The starting design was a 119-residue nanobody set against a largely helical surface of the calponin-homology domain of human smoothelin-like protein 1. No experimental data stood behind the structures or binding outcomes described here; all were predictions.

Target sequence: GGVKNMLLEWCRAMTKKYEHVDIQNFSSSWSSGMAFCALIHKFFPDAFDYAELDPAKRRHNFTLAFSTAEKLADCAQLLDVDDMVRLAVPDSKCVYTYIQELYRSLV

Starting design: EVQLLESGGGLVQPGGSLRLSCAASGRTSSALNMAWFRQAPGKERELVSEILGKFTIKYADSVKGRFTISRDNSKNTLYLQMNSLKPEDTAVYYCNALIFVDGPFVNYWGQGTLVTVSS

Co-folded model of the target and the binder:
Amino acid sequence: GGVKNMLLEWCRAMTKKYEHVDIQNFSSSWSSGMAFCALIHKFFPDAFDYAELDPAKRRHNFTLAFSTAEKLADCAQLLDVDDMVRLAVPDSKCVYTYIQELYRSLV
Amino acid sequence: EVQLLESGGGLVQPGGSLRLSCAASGRTSSALNMAWFRQAPGKERELVSEILGKFTIKYADSVKGRFTISRDNSKNTLYLQMNSLKPEDTAVYYCNALIFVDGPFVNYWGQGTLVTVSS
Repeated sequence: GGVKNMLLEWCRAMTKKYEHVDIQNFSSSWSSGMAFCALIHKFFPDAFDYAELDPAKRRHNFTLAFSTAEKLADCAQLLDVDDMVRLAVPDSKCVYTYIQELYRSLV
Repeated sequence: EVQLLESGGGLVQPGGSLRLSCAASGRTSSALNMAWFRQAPGKERELVSEILGKFTIKYADSVKGRFTISRDNSKNTLYLQMNSLKPEDTAVYYCNALIFVDGPFVNYWGQGTLVTVSS
């Protein structure tokens, strides 16, 4: 409903100027891991160098994003990196759940 | 309707201090990102300081150590404490907030408050 749309628009607003990111949903837009990295980098720009990231290096991107959010924002790693890499397109309910937790931790 | 109302500007001597306030109002207002910008005559508007969420506070290099941004969520009010003011701080200061109202997040701007630093 309204909360899901607000979270999607939040993700879009926070990542507007980030290369390789165009968030349209809670599934395919998150496949490369770049969207997670961009969103977290927006809140912690000194945590890592976004410009050096490669969309093809999915395992690296997921690992970096989830560990950074846990370390710096106390956001639990609700998504398993192995599962995210195994699936070509992540499960939208799982991504939505993580983004809800991330929003709560950061905002 | 969302509105931002700045106050606290004025004339002050070099080395002096001012505290700017920005009150946000509106039925659904809960600012996600709030910031102060300034614009000096003949110059482009520049970011002075911003608060993004719980953890991120940024300052322009020219104001670090002299200005402090803060927010009182219970009053929906953003503050800018300006110490050790210099003539180059003379500008119109604008409040900016990123707010979700009825669609994408939208930047809202106040009308500005003039700060003049002059001996």

Residues were numbered sequentially along each chain, not by an antibody scheme. In the binder's CDR1, Leu32 lay against target Trp10, Met14 and Val107. In CDR2, Leu52 rested on target Met14, Lys42 and Phe43, and Phe55 on target Phe44, Ala73 and Leu106. From the same loop, Lys54 hydrogen-bonded to the target backbone at Arg104 and Leu106, and Thr56 at Phe43. In CDR3, Phe100 and Phe105 covered target Met6 and Glu9, with Phe105 also reaching Trp10 and Ala13. Each mutant was made from, and compared with, the best design so far, termed the template.

Carrying Phe100 to Tyr and Pro104 to Lys, the binder was predicted to bind more readily. Tyr100 kept the ring's contacts with target Met6 and Glu9 and added hydrogen bonds to Asn5 and the Met6 backbone. Lys104, like the proline, only grazed target Glu9. The new hydroxyl seemed the likelier contributor, although this mutant did not separate the substitutions. Both entered the template.

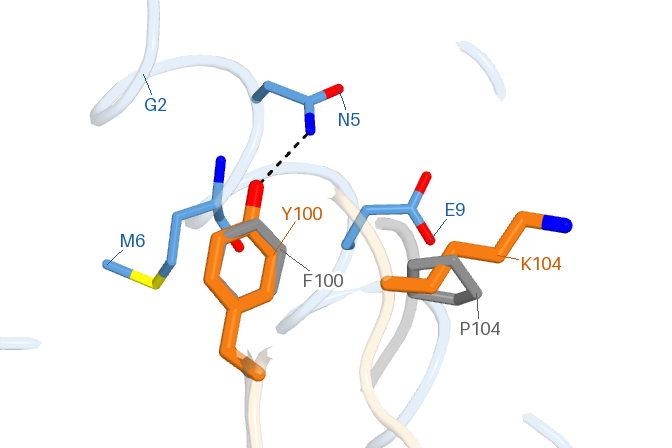
Phe100 to Tyr and Pro104 to Lys (old side chains gray, new orange), with target Gly2, Asn5, Met6 and Glu9 (blue). Here and below, any dashes link polar atoms that lie close in one sampled model; the discussion ignores those that don't recur across predictions.

The modeled complex suggested that Leu52 to Phe loosened binding. The ring still met target Lys42 and Phe43 but lost Met14, so a branched aliphatic side chain probably fitted this patch better than a larger, flat one. Leu52 was retained.

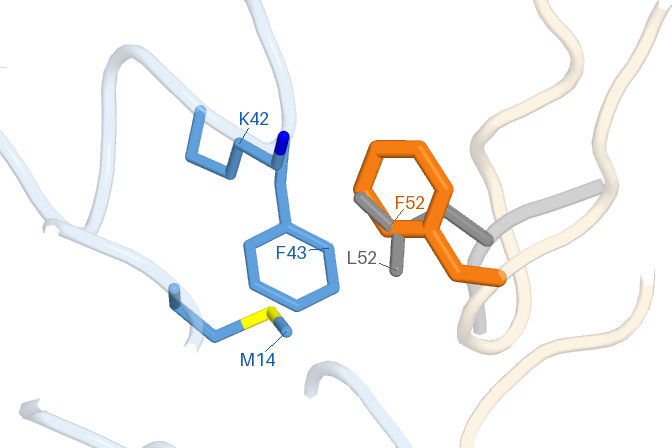
Leu52 to Phe, with target Met14, Lys42 and Phe43.

Predicted binding strength for the Tyr100 to Phe mutant was lower than for the template. Contact with target Met6 and Glu9 survived, but the hydrogen bonds to Asn5 and the Met6 backbone disappeared. Because binder Lys104 remained, this reversal isolated the value of the hydroxyl, and Tyr100 was kept.

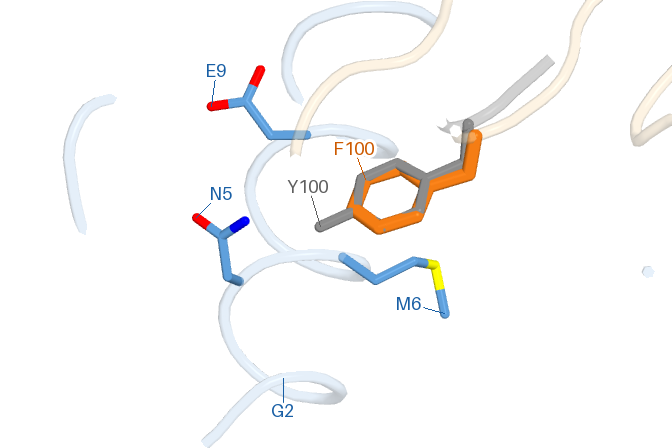
Tyr100 to Phe, with target Asn5, Met6 and Glu9.

What Thr56 to Ser did was leave predicted binding essentially as it was. Serine only brushed target Lys42 and Phe43, giving up the hydrogen bond to the Phe43 backbone. A close approach between the positive charges of binder Lys58 and target Lys42 also vanished, which may have offset the loss. The template kept Thr56.

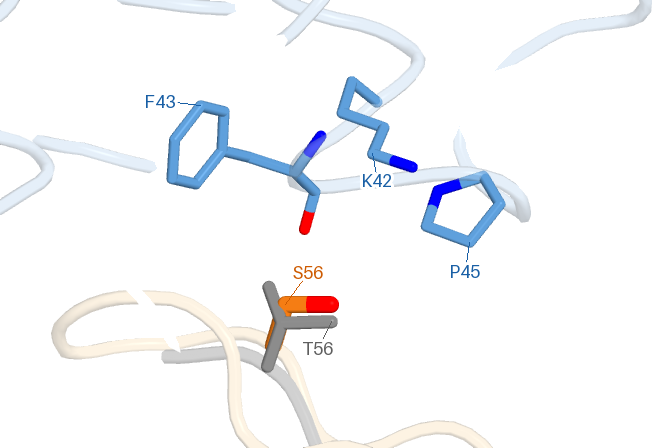
Thr56 to Ser, with target Lys42, Phe43 and Pro45.

In this binder, Leu52 to Ala sharply reduced predicted binding. Where leucine had spanned target Met14, Lys42 and Phe43, alanine scarcely reached Phe43, and binder Tyr100 lost its contact with target Glu9. Relief of the same lysine pairing apparently could not compensate for the missing hydrophobic bulk, and the mutant was set aside.

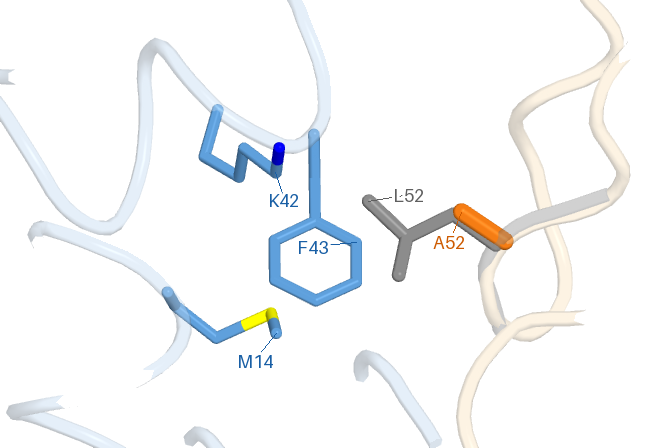
Leu52 to Ala, with target Met14, Lys42 and Phe43.

With Leu98 to Tyr and Gly103 to Arg, the binder was expected to bind less readily. Tyr98 settled against target Ala13, whereas leucine had only skimmed Ala13 and Met14, and Arg103 preserved glycine's backbone hydrogen bond to target Asn5. These contacts did not explain the decline. Neither substitution was adopted.

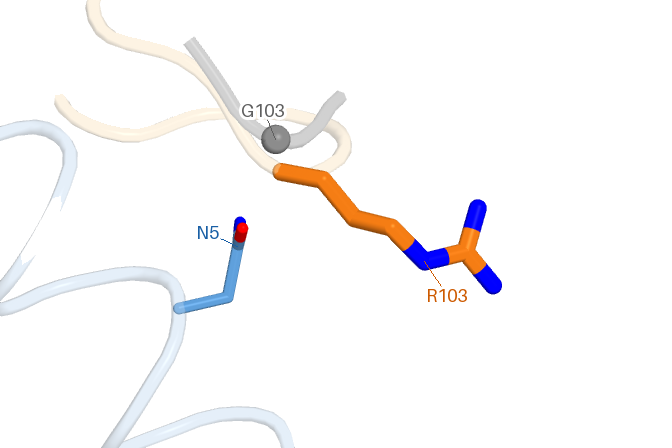
Gly103 to Arg, with target Asn5.

Modeling suggested that Gly53 to Pro with Gly103 to Tyr greatly loosened binding. In the template, Gly53 lay lightly against target Phe43, Leu106 and Val107, and the Gly103 backbone bonded to target Asn5. The mutant could not be placed reliably and was dropped. Glycine permits backbone shapes that other residues resist, so either loop may have been distorted.

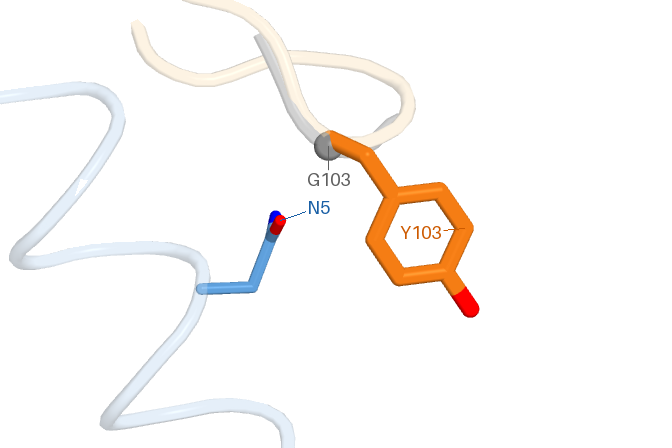
Gly103 to Tyr, with target Asn5.

Computed binding strength for the Lys54 to Leu mutant was far below the template's. Lysine had lain along target Leu106 and Val107, bonding through its side chain to the Arg104 backbone and through its main chain to Leu106. No dependable pose emerged for the mutant, possibly because leucine lacks the long reach and terminal amine that suit a backbone carbonyl. Lys54 stayed.

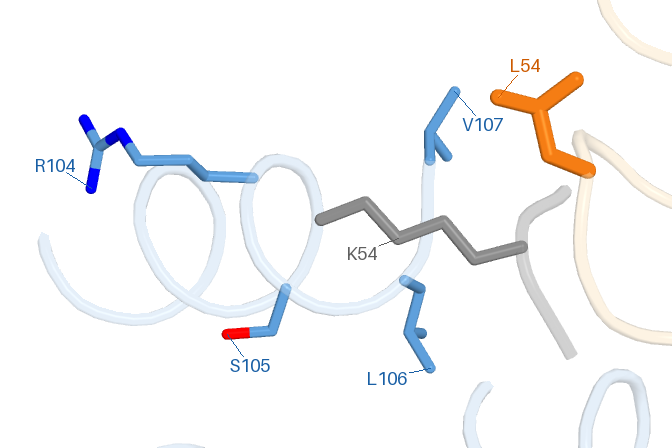
Lys54 to Leu, overlaid on the template's pose, with target Arg104, Ser105, Leu106 and Val107.

The predicted effect of Gly53 to Val was a severe loss of binding. Glycine had made only glancing contact with target Phe43, Leu106 and Val107, yet replacing it alone left the binding mode uncertain. Its small size or flexibility probably let its CDR2 neighbors seat properly, and it was retained.

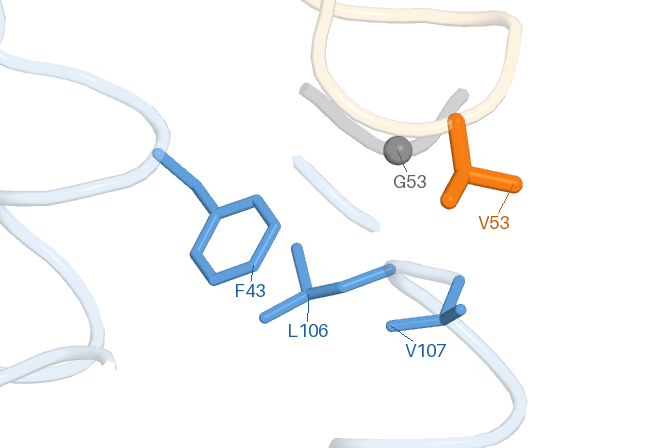
Gly53 to Val, overlaid on the template's pose, with target Phe43, Leu106 and Val107.

In this binder, Phe55 to Leu with Tyr100 to Ile greatly reduced computed binding. The pair removed the ring lying on target Phe44, Ala73 and Leu106, along with the phenol bonded to target Asn5 and Met6. No reliable complex was obtained, and the loss could not be apportioned between them. Both aromatic residues stayed.

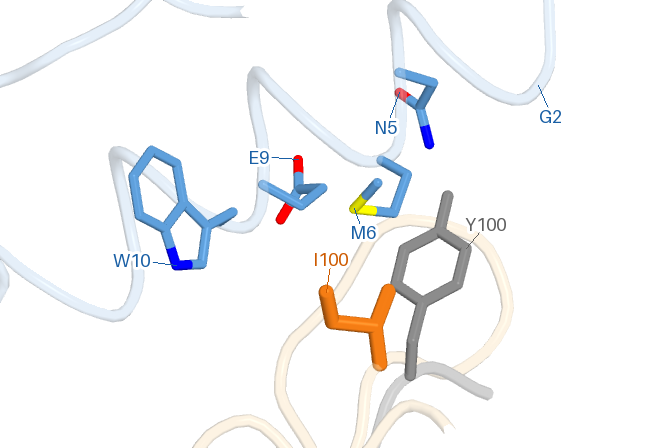
Tyr100 to Ile, overlaid on the template's pose, with target Asn5, Met6, Glu9 and Trp10.

Bearing Leu52 to Glu and Leu98 to Gly, the binder was predicted to bind far less readily. Its position on the target was unresolved. Glutamate would have brought a charge to the mostly nonpolar contact with target Met14, Lys42 and Phe43, while glycine removed a side chain bordering target Ala13 and Met14. Either could have been costly, and neither was kept.

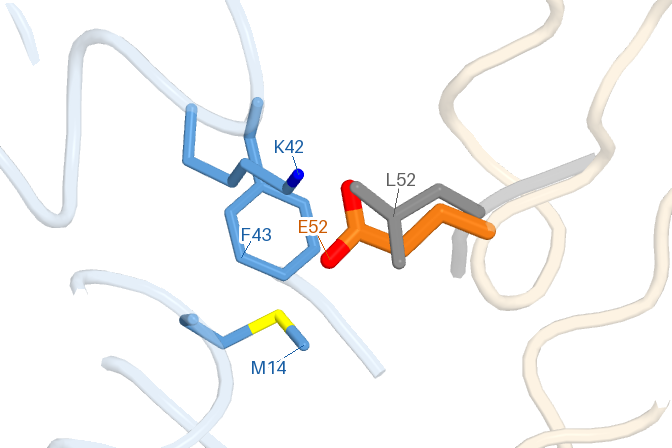
Leu52 to Glu, overlaid on the template's pose, with target Met14, Lys42 and Phe43.

The modeled complex indicated that Leu32 to Val with Asn107 to Asp tightened binding. The shorter Val32 kept contact with target Val107 but gave up Trp10 and Met14, and binder position 107 had no consistent target contact before or after. The contacts therefore explained neither the gain nor which substitution supplied it. Both passed into the template.

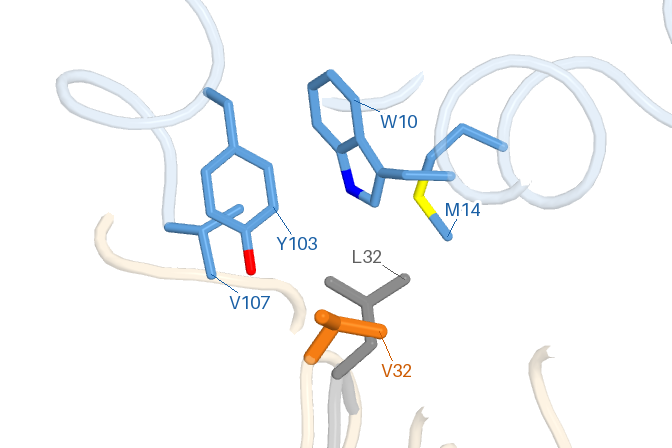
Leu32 to Val, with target Trp10, Met14, Tyr103 and Val107.

Predicted binding strength for the mutant combining Phe55 to Leu and Tyr100 to His was far lower than for the new template. Leu55 held target Ala73 but lost Phe44 and Leu106. His100 held target Met6 but lost Glu9 and tyrosine's hydrogen bonds. Both smaller side chains appeared to underfill their sites, and the pair was discarded.

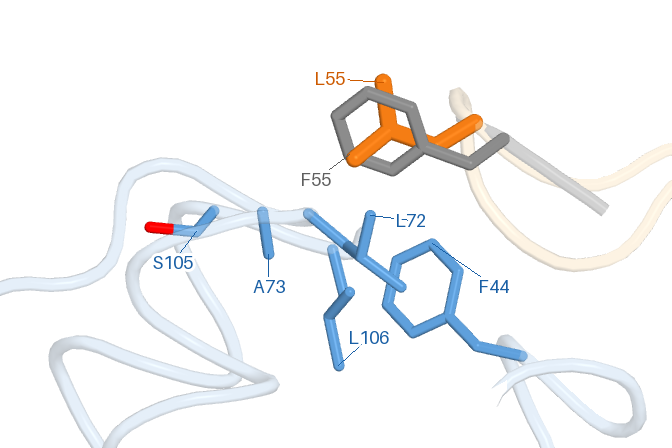
Phe55 to Leu, with target Phe44, Ala73 and Leu106.

What Val32 to Trp and Phe55 to Met did together was cut predicted binding steeply. Despite its bulk, Trp32 engaged only target Val107, as valine had. Met55 retained target Phe44 but not Ala73 or Leu106, and binder Leu52 lost target Met14. Poorer seating of CDR2 was a plausible cause, though either substitution could have contributed. The template was unchanged.

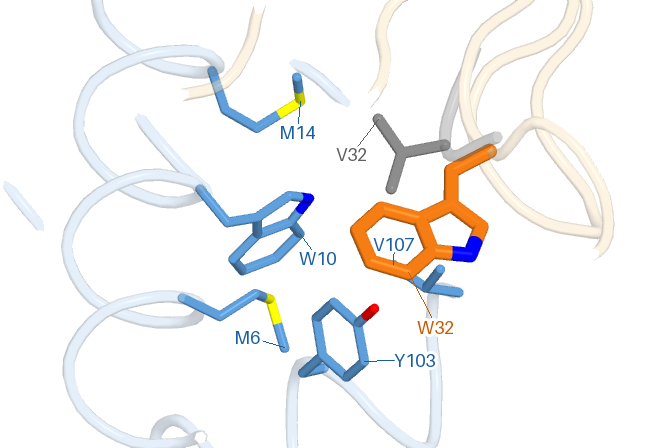
Val32 to Trp, with target Trp10, Met14 and Val107.

In this binder, Leu98 to Ile with Tyr100 to Leu strongly reduced predicted binding, and no trustworthy pose emerged. Leu98 had only grazed target Met14, whereas Tyr100 had supplied hydrogen bonds to target Asn5 and Met6 that a leucine side chain cannot make. Their loss was a plausible cause but was not isolated in this mutant, and neither substitution was kept.

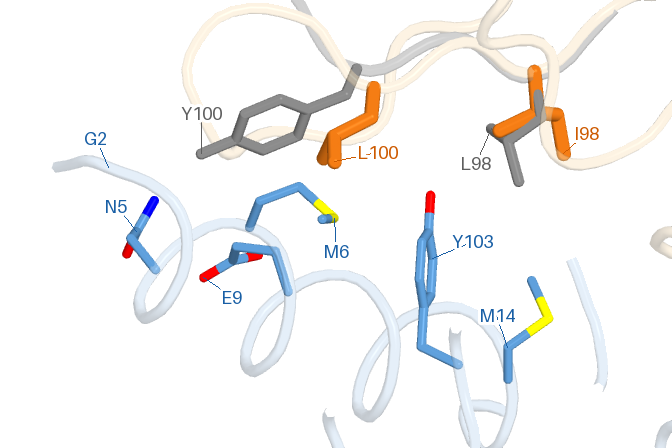
Tyr100 to Leu and Leu98 to Ile, overlaid on the template's pose, with target Asn5, Met6, Glu9 and Met14.

With Asn33 to Ser, the binder was predicted to bind more readily. Neither residue made lasting contact with the target from this CDR1 position, so the contacts offered no explanation; an indirect effect on the shape of the loop was possible. The substitution was carried forward.

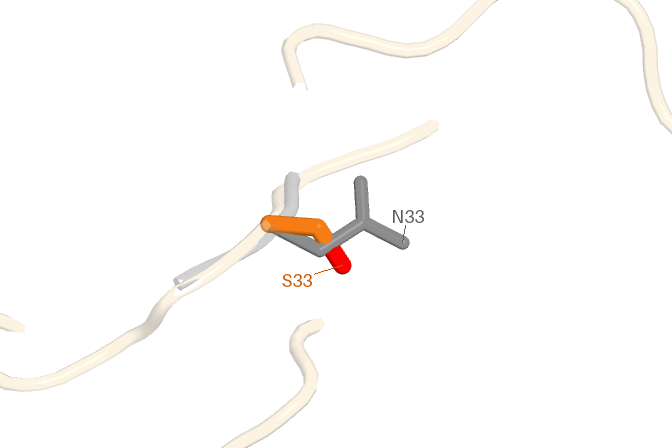
Asn33 to Ser, with no target residue near enough to be drawn.

The best design overall combined Leu32 to Val, Asn33 to Ser, Phe100 to Tyr, Pro104 to Lys and Asn107 to Asp. It had a confidently modeled interface and was predicted to bind far better than the starting design.

Final design: EVQLLESGGGLVQPGGSLRLSCAASGRTSSAVSMAWFRQAPGKERELVSEILGKFTIKYADSVKGRFTISRDNSKNTLYLQMNSLKPEDTAVYYCNALIYVDGKFVDYWGQGTLVTVSS

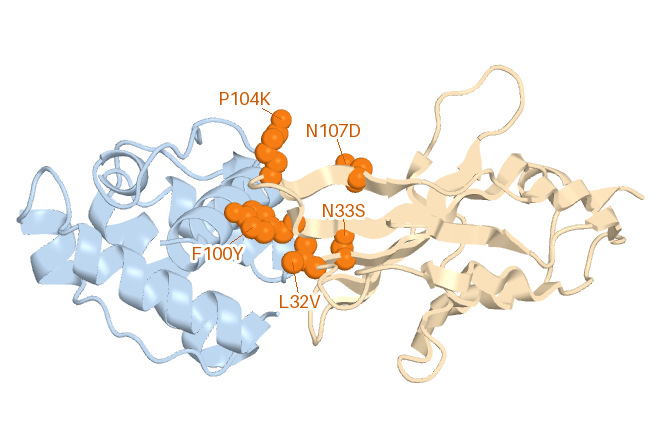
The final complex, with the target pale blue, the binder pale orange and side chains differing from the start as orange spheres.

The predictions favored an interface carried by CDR2 and CDR3. In CDR2, they preferred a medium-sized hydrophobic leucine at position 52 against target Met14, Lys42 and Phe43, glycine at 53, and lysine at 54 to reach the target backbone at Arg104. Binder Thr56 and Lys58 added hydrogen bonds to the target backbone, although serine was tolerated at 56. In CDR3, the predictions favored tyrosine at 100, combining a ring on target Met6 and Glu9 with a hydroxyl for Asn5 and the Met6 backbone. Nearby, binder Gly103 bonded to target Asn5, and binder Phe105, never varied, covered the same helix. The predictions disfavored shrinking or enlarging Leu52, adding bulk at Gly53, and removing the polar tip of Lys54 or Tyr100. Replacements of Phe55 or Gly103 also fared poorly, though these were tested only alongside other substitutions.